# A nanobody against a bacterial putative pre-16S rRNA nuclease

The starting design is a 115-residue nanobody that sits against a mostly helical patch of a bacterial putative pre-16S rRNA nuclease.

Target sequence: MKTYLGIDYGKSKIGLAKGTDETRVATPMRILENNEKAIKLLDEIVDINEIDEIVVGYPLSLSGEVGPQAREVDAFIEEVAQAIDKPVNKQDERFSSRSAVSKGDDDASAAALILQTYLERISNN

Starting binder: QLQLVESGGGLVQAGGSMRLSCAASRNIDIYLMGWHRQAPGKQRELVAKILDDSTRYADSVKGRFTISRDNTKNTVYLQMNSLKVEDTAVYYCAARDTERFERYWGQGTQVTVSS

Predicted structure:
Amino acid sequence: MKTYLGIDYGKSKIGLAKGTDETRVATPMRILENNEKAIKLLDEIVDINEIDEIVVGYPLSLSGEVGPQAREVDAFIEEVAQAIDKPVNKQDERFSSRSAVSKGDDDASAAALILQTYLERISNN
Amino acid sequence: QLQLVESGGGLVQAGGSMRLSCAASRNIDIYLMGWHRQAPGKQRELVAKILDDSTRYADSVKGRFTISRDNTKNTVYLQMNSLKVEDTAVYYCAARDTERFERYWGQGTQVTVSS
């Protein structure tokens, strides 16, 4: 059984979700402020939740091009890779999450949809 | 500055139970809270930690110890059951600020488990 952390990266906030390949259900977990301390807090969250792999939503344009948002996510992924010794996987967001966003839990719910899509994908051999 | 005050330590027979408390001088919502211990001649080691609803335990205490928190009382607890002589140590409450990442320690409370 592996435990996964789903991440919806945003300029001001970072949404988190947790799930396993055993249950294959992603659950919203937490919203972080996106500041210079976010990576250290993420490391603590990875440790206390015994996360094996990280999944980050990747916001390609509808045409599949890498735009400014995707480049910000690439920079974030690089920071994660340098600070946290866990595999980081990208999950294409073009076909997920945005329709389910609600007030107050938007980023954590988005993270859950990202992770849910990923878990369903890897469960199909 | 966050101040942490432990209480509840003392002498207990092996197989017994004991509950430690850690009172914080302010709201603990943003803190990763934990218990560490240091036995004579040994390095300080993590016993248990808690952040929101997530908990993690050292393997040596799993199933015997339970960490919990009451944010309305700014207090963290360590319930210690099935105590062993090897659990004899000074127990320290610890907090890590999840916004500034400063770490705070209590003064420690002695737990002595007699055979």

All structures and binding outcomes here are computed, not measured. Numbering is sequential along each chain and follows no antibody scheme.

In the binder's CDR2, Lys49, Asp52 and Arg56 form salt bridges with the target, while Ser54 meets target Ile48 and Asn49. Leu32 of CDR1 and Arg96 of CDR3 both reach target Glu44. Further along CDR3, Thr98 and Phe101 lie against target Leu41. Each mutant is made from the best design so far, the incumbent, and compared with it.

1. T98W replaces the CDR3 threonine that rests on target Leu41. When assessed, the mutant is predicted to underperform the incumbent. The tryptophan touches target Arg30, Leu41 and Ile45, and binder Leu51 now meets target Ile48. The added contacts do not explain the decline, though fitting in so large a ring may carry a cost.

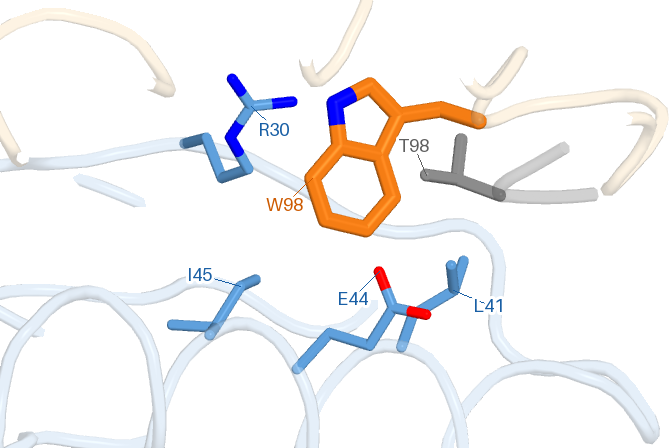
T98W beside target Arg30, Leu41, Glu44 and Ile45, with the old side chain gray, the new one orange and target residues blue. Here and below, any dashes link polar atoms that lie close in one sampled model; the description keeps to bonds found in a majority of the models.

2. T98V changes the same threonine on target Leu41, trading its hydroxyl for a methyl. Taken on its own, it appears to strongly disfavor predicted binding. The mutant cannot be placed reliably on the target. Since valine has nearly the shape of threonine, the hydroxyl may matter, though tryptophan also lacks it and costs less.

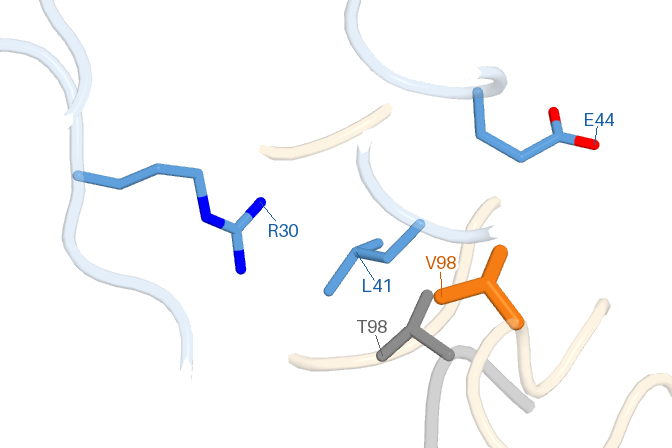
T98V with target Arg30, Leu41 and Glu44.

3. R103W replaces a CDR3 arginine that has no lasting contact with the target. With it introduced, predicted affinity holds about steady, and the incumbent stays. The tryptophan finds no regular partner either, so this position probably lies outside the interface.

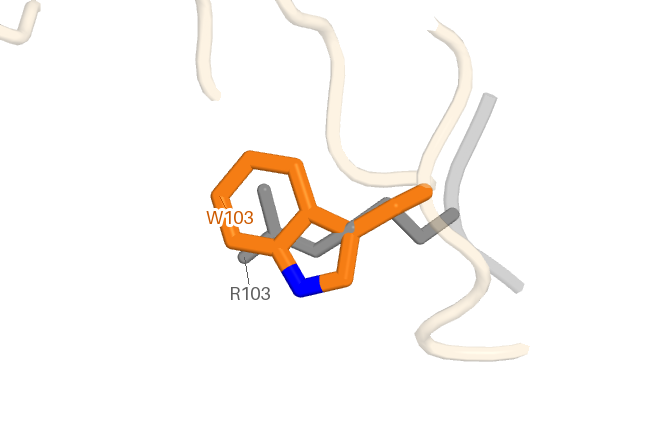
R103W, with no target residue near enough to be drawn.

4. T55L/R96Y changes a CDR2 threonine that grazes target Ile48 and the CDR3 arginine that pairs with target Glu44. For this mutant, the interface is predicted to bind far worse. No dependable arrangement of the complex emerges. Tyrosine cannot keep the salt bridge, which is a plausible cause, but the two replacements are not separated here.

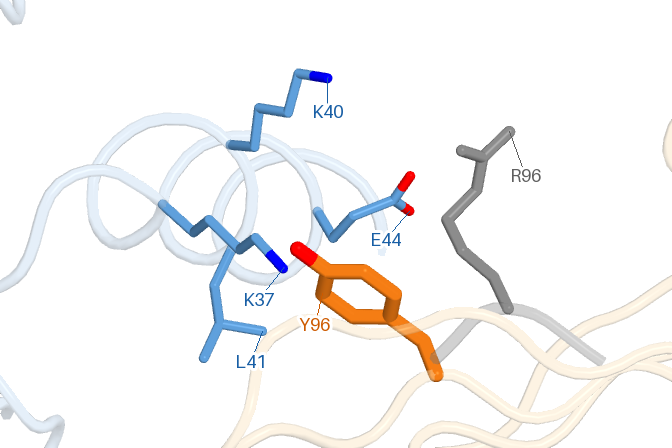
R96Y with target Lys37, Lys40, Leu41 and Glu44.

5. F101P removes the CDR3 ring that lies across target Lys37, Lys40 and Leu41. Relative to the incumbent, it is expected to be highly detrimental to binding. The binder's placement becomes uncertain. Proline has little reach and restricts the backbone, so it may both uncover this patch and bend the loop.

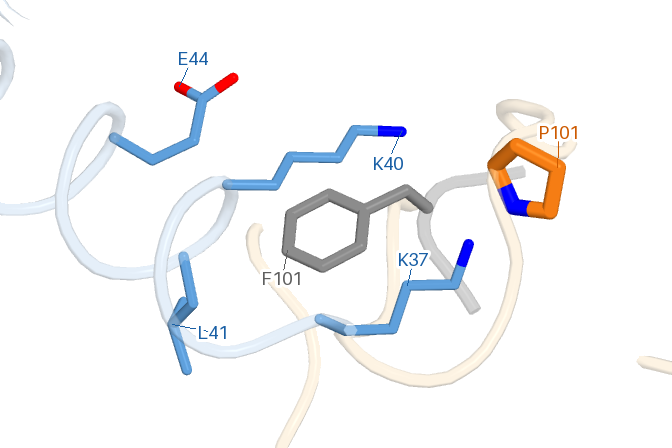
F101P with target Lys37, Lys40, Leu41 and Glu44.

6. L32G/D52G strips two binder side chains, the CDR1 leucine against target Glu44 and the CDR2 aspartate paired with target Arg30. Against the incumbent, predicted binding gives the incumbent a large advantage. The mutant settles into no clear position. Lost packing, a lost salt bridge and looser loops could each contribute.

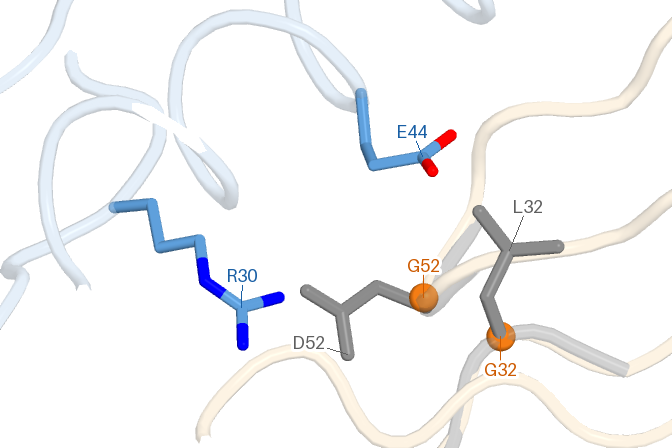
L32G/D52G laid onto the earlier design's pose, with target Arg30 and Glu44.

7. F101M puts a flexible thioether chain in place of the CDR3 ring on target Lys37, Lys40 and Leu41. On assessment, the mutant is predicted to outperform the incumbent, and it takes over that role. Methionine touches the same residues, while binder Arg96 comes near the like charge of target Lys40. The gain may come from a closer fit, as methionine can mold itself to the leucine and the hydrocarbon stems of the lysines.

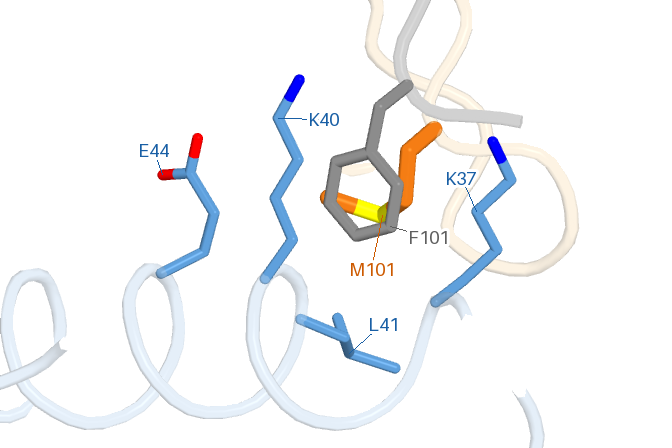
F101M with target Lys37, Lys40, Leu41 and Glu44.

8. R56S shortens a CDR2 arginine that lies against target Asp47, Ile48 and Glu50, holding Asp47 by a salt bridge and a backbone hydrogen bond. By itself, it appears to disfavor modelled binding heavily. No trustworthy pose results. Serine is probably too short, besides being uncharged, to stand in at this acidic edge.

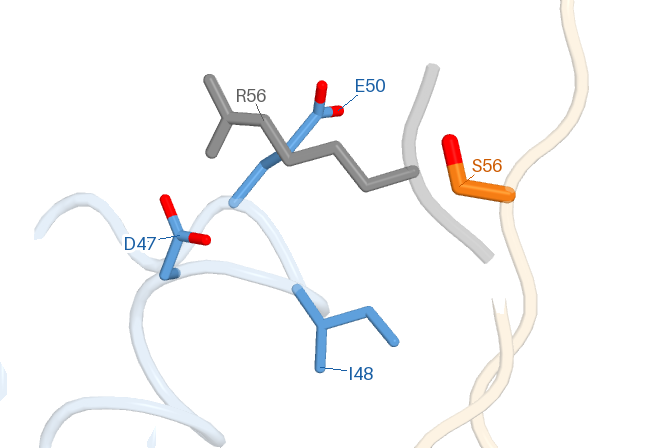
R56S with target Asp47, Ile48 and Glu50.

9. K49I replaces the CDR2 lysine that, in the incumbent, bridges target Glu44 and Asp47 and leans on Ile48. With it introduced, predicted affinity falls sharply. The complex is no longer well defined. Isoleucine might suit target Ile48, but it likely leaves the neighboring carboxylates without their shared countercharge.

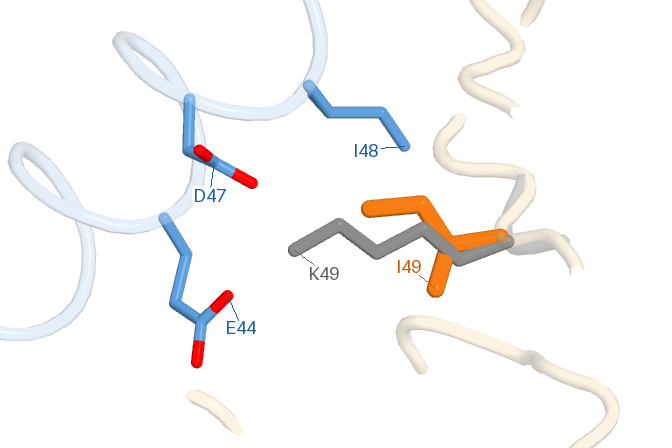
K49I laid onto the earlier design's pose, with target Glu44, Asp47 and Ile48.

10. S54A/R56K changes two CDR2 residues: the serine that touches target Ile48 and hydrogen-bonds to Asn49, and the arginine on target Asp47, Ile48 and Glu50. This mutant's interface is predicted to bind better, and it becomes the incumbent. Both new residues touch target Ile48, and the lysine keeps the Asp47 salt bridge, while the hydrogen bonds and the Glu50 contact go. Those lost contacts seem dispensable, but neither replacement can be credited alone.

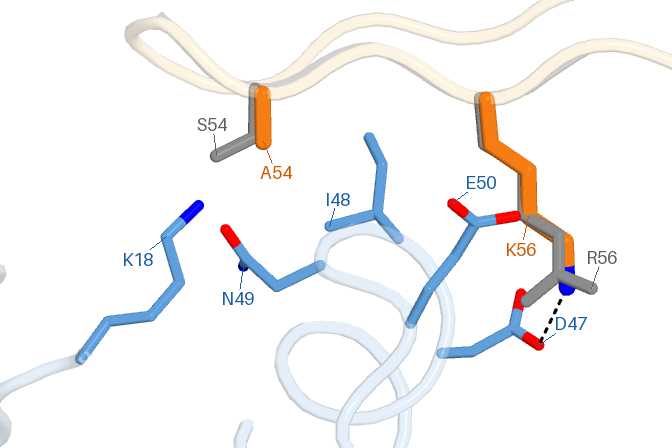
S54A/R56K with target Lys18, Asp47, Ile48, Asn49 and Glu50.

11. R96P replaces the CDR3 arginine that lies along target Glu44 and pairs with it, close to target Lys40. Relative to the incumbent, it is predicted to be very harmful to binding. Proline makes no consistent contact, and binder Thr98 and Met101 both leave target Leu41. Beyond removing a salt bridge, it probably reshapes the loop.

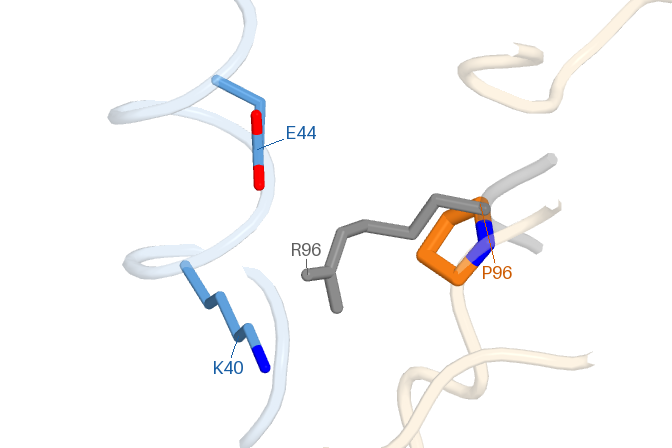
R96P with target Lys40 and Glu44.

12. L51Y/A54S alters two CDR2 residues that both rest on target Ile48. In computed binding against the incumbent, the advantage goes to the incumbent by a wide margin. The mutant has no convincing docked position. Serine at binder position 54 is accommodated in earlier designs, so crowding by tyrosine is the likelier cause, although it is not tested alone.

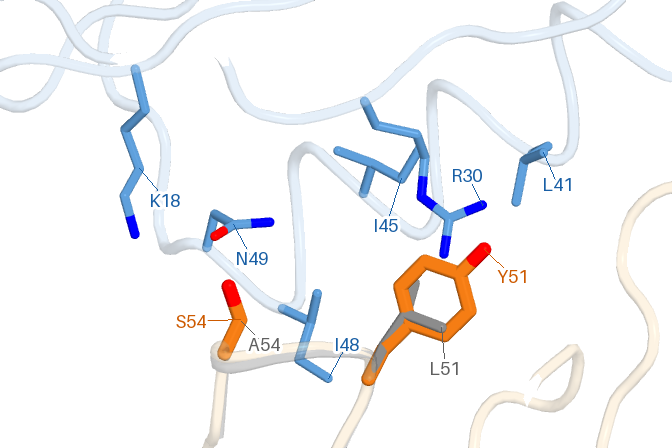
L51Y/A54S laid onto the earlier design's pose, with target residues including Ile45, Ile48 and Asn49.

13. T55L/M101S changes the CDR2 threonine that skims target Ile48 and the CDR3 methionine on target Lys37, Lys40 and Leu41. Once assessed, the mutant is predicted to underperform the incumbent. The leucine still only skims, and the serine keeps target Lys37 and Leu41 but loses Lys40. Binder Arg96 gains target Leu41 and binder Thr98 hydrogen-bonds to target Arg30, while binder Lys49 and Lys56 lose target Glu44 and Ile48, respectively. The pair seems to shift the binder into a less favorable seat.

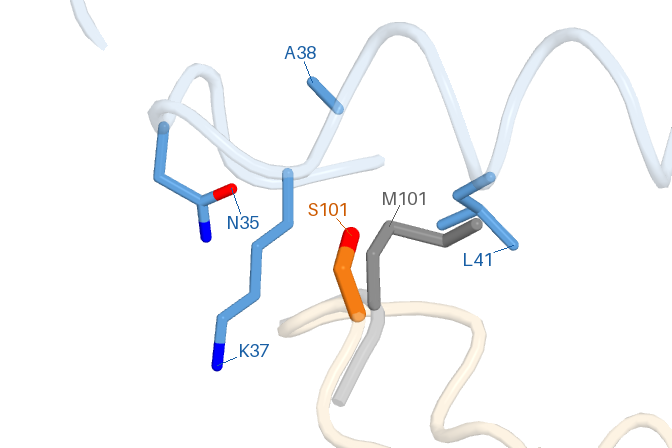
M101S with the old binder laid onto the new pose, beside target Asn35, Lys37, Ala38 and Leu41.

14. R100T replaces a CDR3 arginine that only brushes target Lys37. Taken alone, it appears to favor predicted binding, and the mutant becomes the incumbent. Threonine touches that lysine just as lightly, so contacts do not explain the gain. Removing a positive charge near the target's lysines may ease repulsion.

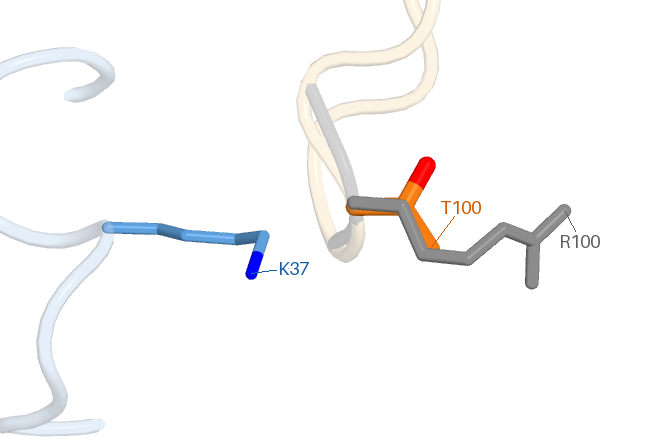
R100T with target Lys37.

15. A54F puts a large ring in place of the CDR2 methyl on target Ile48. With this replacement, computed affinity drops steeply. The phenylalanine lies against target Lys18, Met29 and Asn49 instead, and binder Leu51 also loses target Ile48. The ring probably lacks room and pries the loop from its hydrophobic anchor.

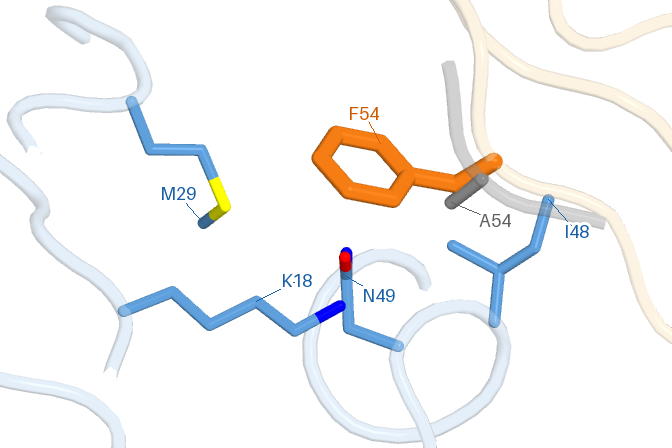
A54F with target Lys18, Met29, Ile48 and Asn49.

16. T98D places a negative charge where the CDR3 threonine meets target Leu41. For this mutant, the modelled interface binds much worse. Aspartate merely grazes target Lys37. Binder Met101 loses target Leu41, and binder Leu32 and Lys49 lose their packing and salt bridge with target Glu44. A carboxylate is costly to bury against leucine, which may unsettle the wider interface.

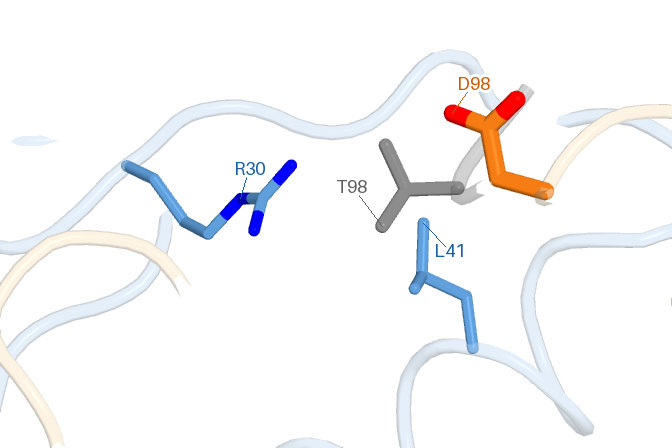
T98D with target Arg30 and Leu41.

17. T98S/M101F trims the CDR3 threonine on target Leu41 and restores a ring where methionine covers target Lys37, Lys40 and Leu41. Compared with the incumbent, the pair is expected to be strongly detrimental to binding. Serine keeps target Leu41, but phenylalanine trades it for Glu44, and binder Arg96 no longer lies against target Glu44 or near Lys40. Thinner cover over the leucine may be responsible, with either replacement contributing.

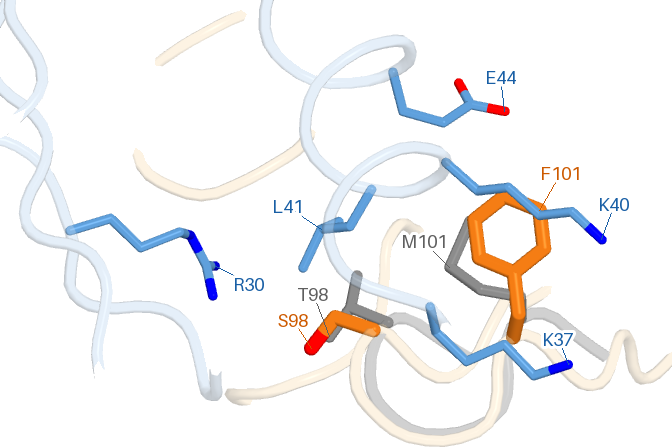
T98S/M101F with target Arg30, Lys37, Lys40, Leu41 and Glu44.

18. K56N replaces the CDR2 lysine that touches target Asp47 and Ile48 and forms a salt bridge with the former. Set against the incumbent, the mutant is at a disadvantage in predicted binding. Asparagine keeps target Ile48 and hydrogen-bonds to Glu50 but loses Asp47. A neutral hydrogen bond seems to repay only part of the lost charge pairing.

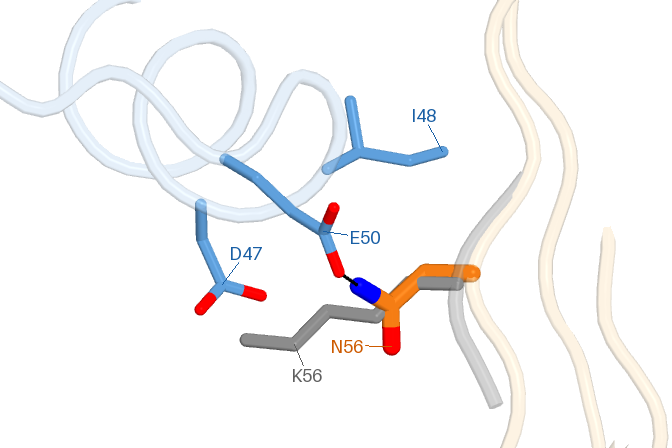
K56N with target Asp47, Ile48 and Glu50.

19. T100P replaces the CDR3 threonine in faint contact with target Lys37. When assessed, the mutant is predicted to fall far short of the incumbent. Proline rests on target Lys40, while binder Met101 slips off target Leu41. The constrained backbone probably redirects its neighbor.

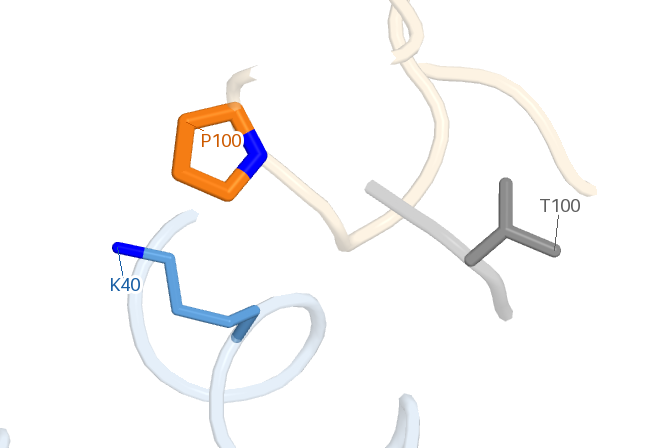
T100P with the old binder laid onto the new pose, beside target Lys40.

The best design overall is mutant 14, which carries S54A/R56K/R100T/F101M. It is predicted to bind far better than the starting design, and its interface is modelled with confidence.

Final binder: QLQLVESGGGLVQAGGSMRLSCAASRNIDIYLMGWHRQAPGKQRELVAKILDDATKYADSVKGRFTISRDNTKNTVYLQMNSLKVEDTAVYYCAARDTETMERYWGQGTQVTVSS

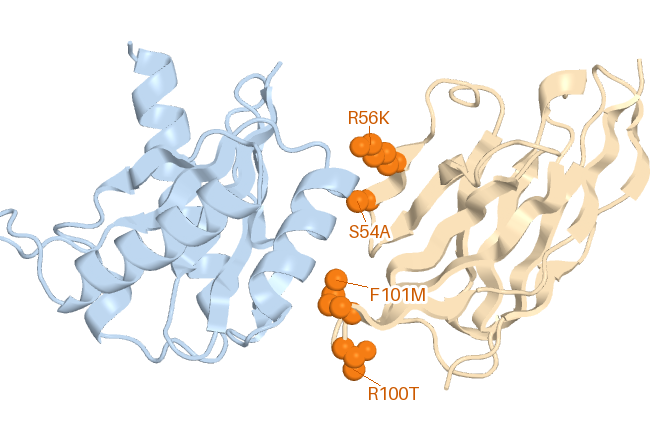
The whole final complex, with the target pale blue, the binder pale orange and side chains that differ from the start as orange spheres.

The predictions favor a binder that covers target Leu41 and Ile48 and answers the charges around them. On the charged side, they favor binder Lys49, Lys56 and Arg96 facing target Glu44 and Asp47. Binder Asp52, opposite target Arg30, and binder Leu32, on target Glu44 and Ile48, also look worth keeping, though they are only tested together.

For packing, the predictions favor leucine at binder position 51 and a small residue such as alanine at 54, both against target Ile48. Over target Leu41, they favor threonine at binder position 98 and methionine at 101, with threonine preferred to arginine at 100 next door.

They disfavor neutral residues at binder positions 49 and 56, a bulky ring at 54 and perhaps 51, every substitute tried at 98, and proline at 96, 100 or 101. Extra contacts do not by themselves improve predicted binding, and even a residue at the fringe of the interface can matter, probably through its charge or the shape it gives the loop.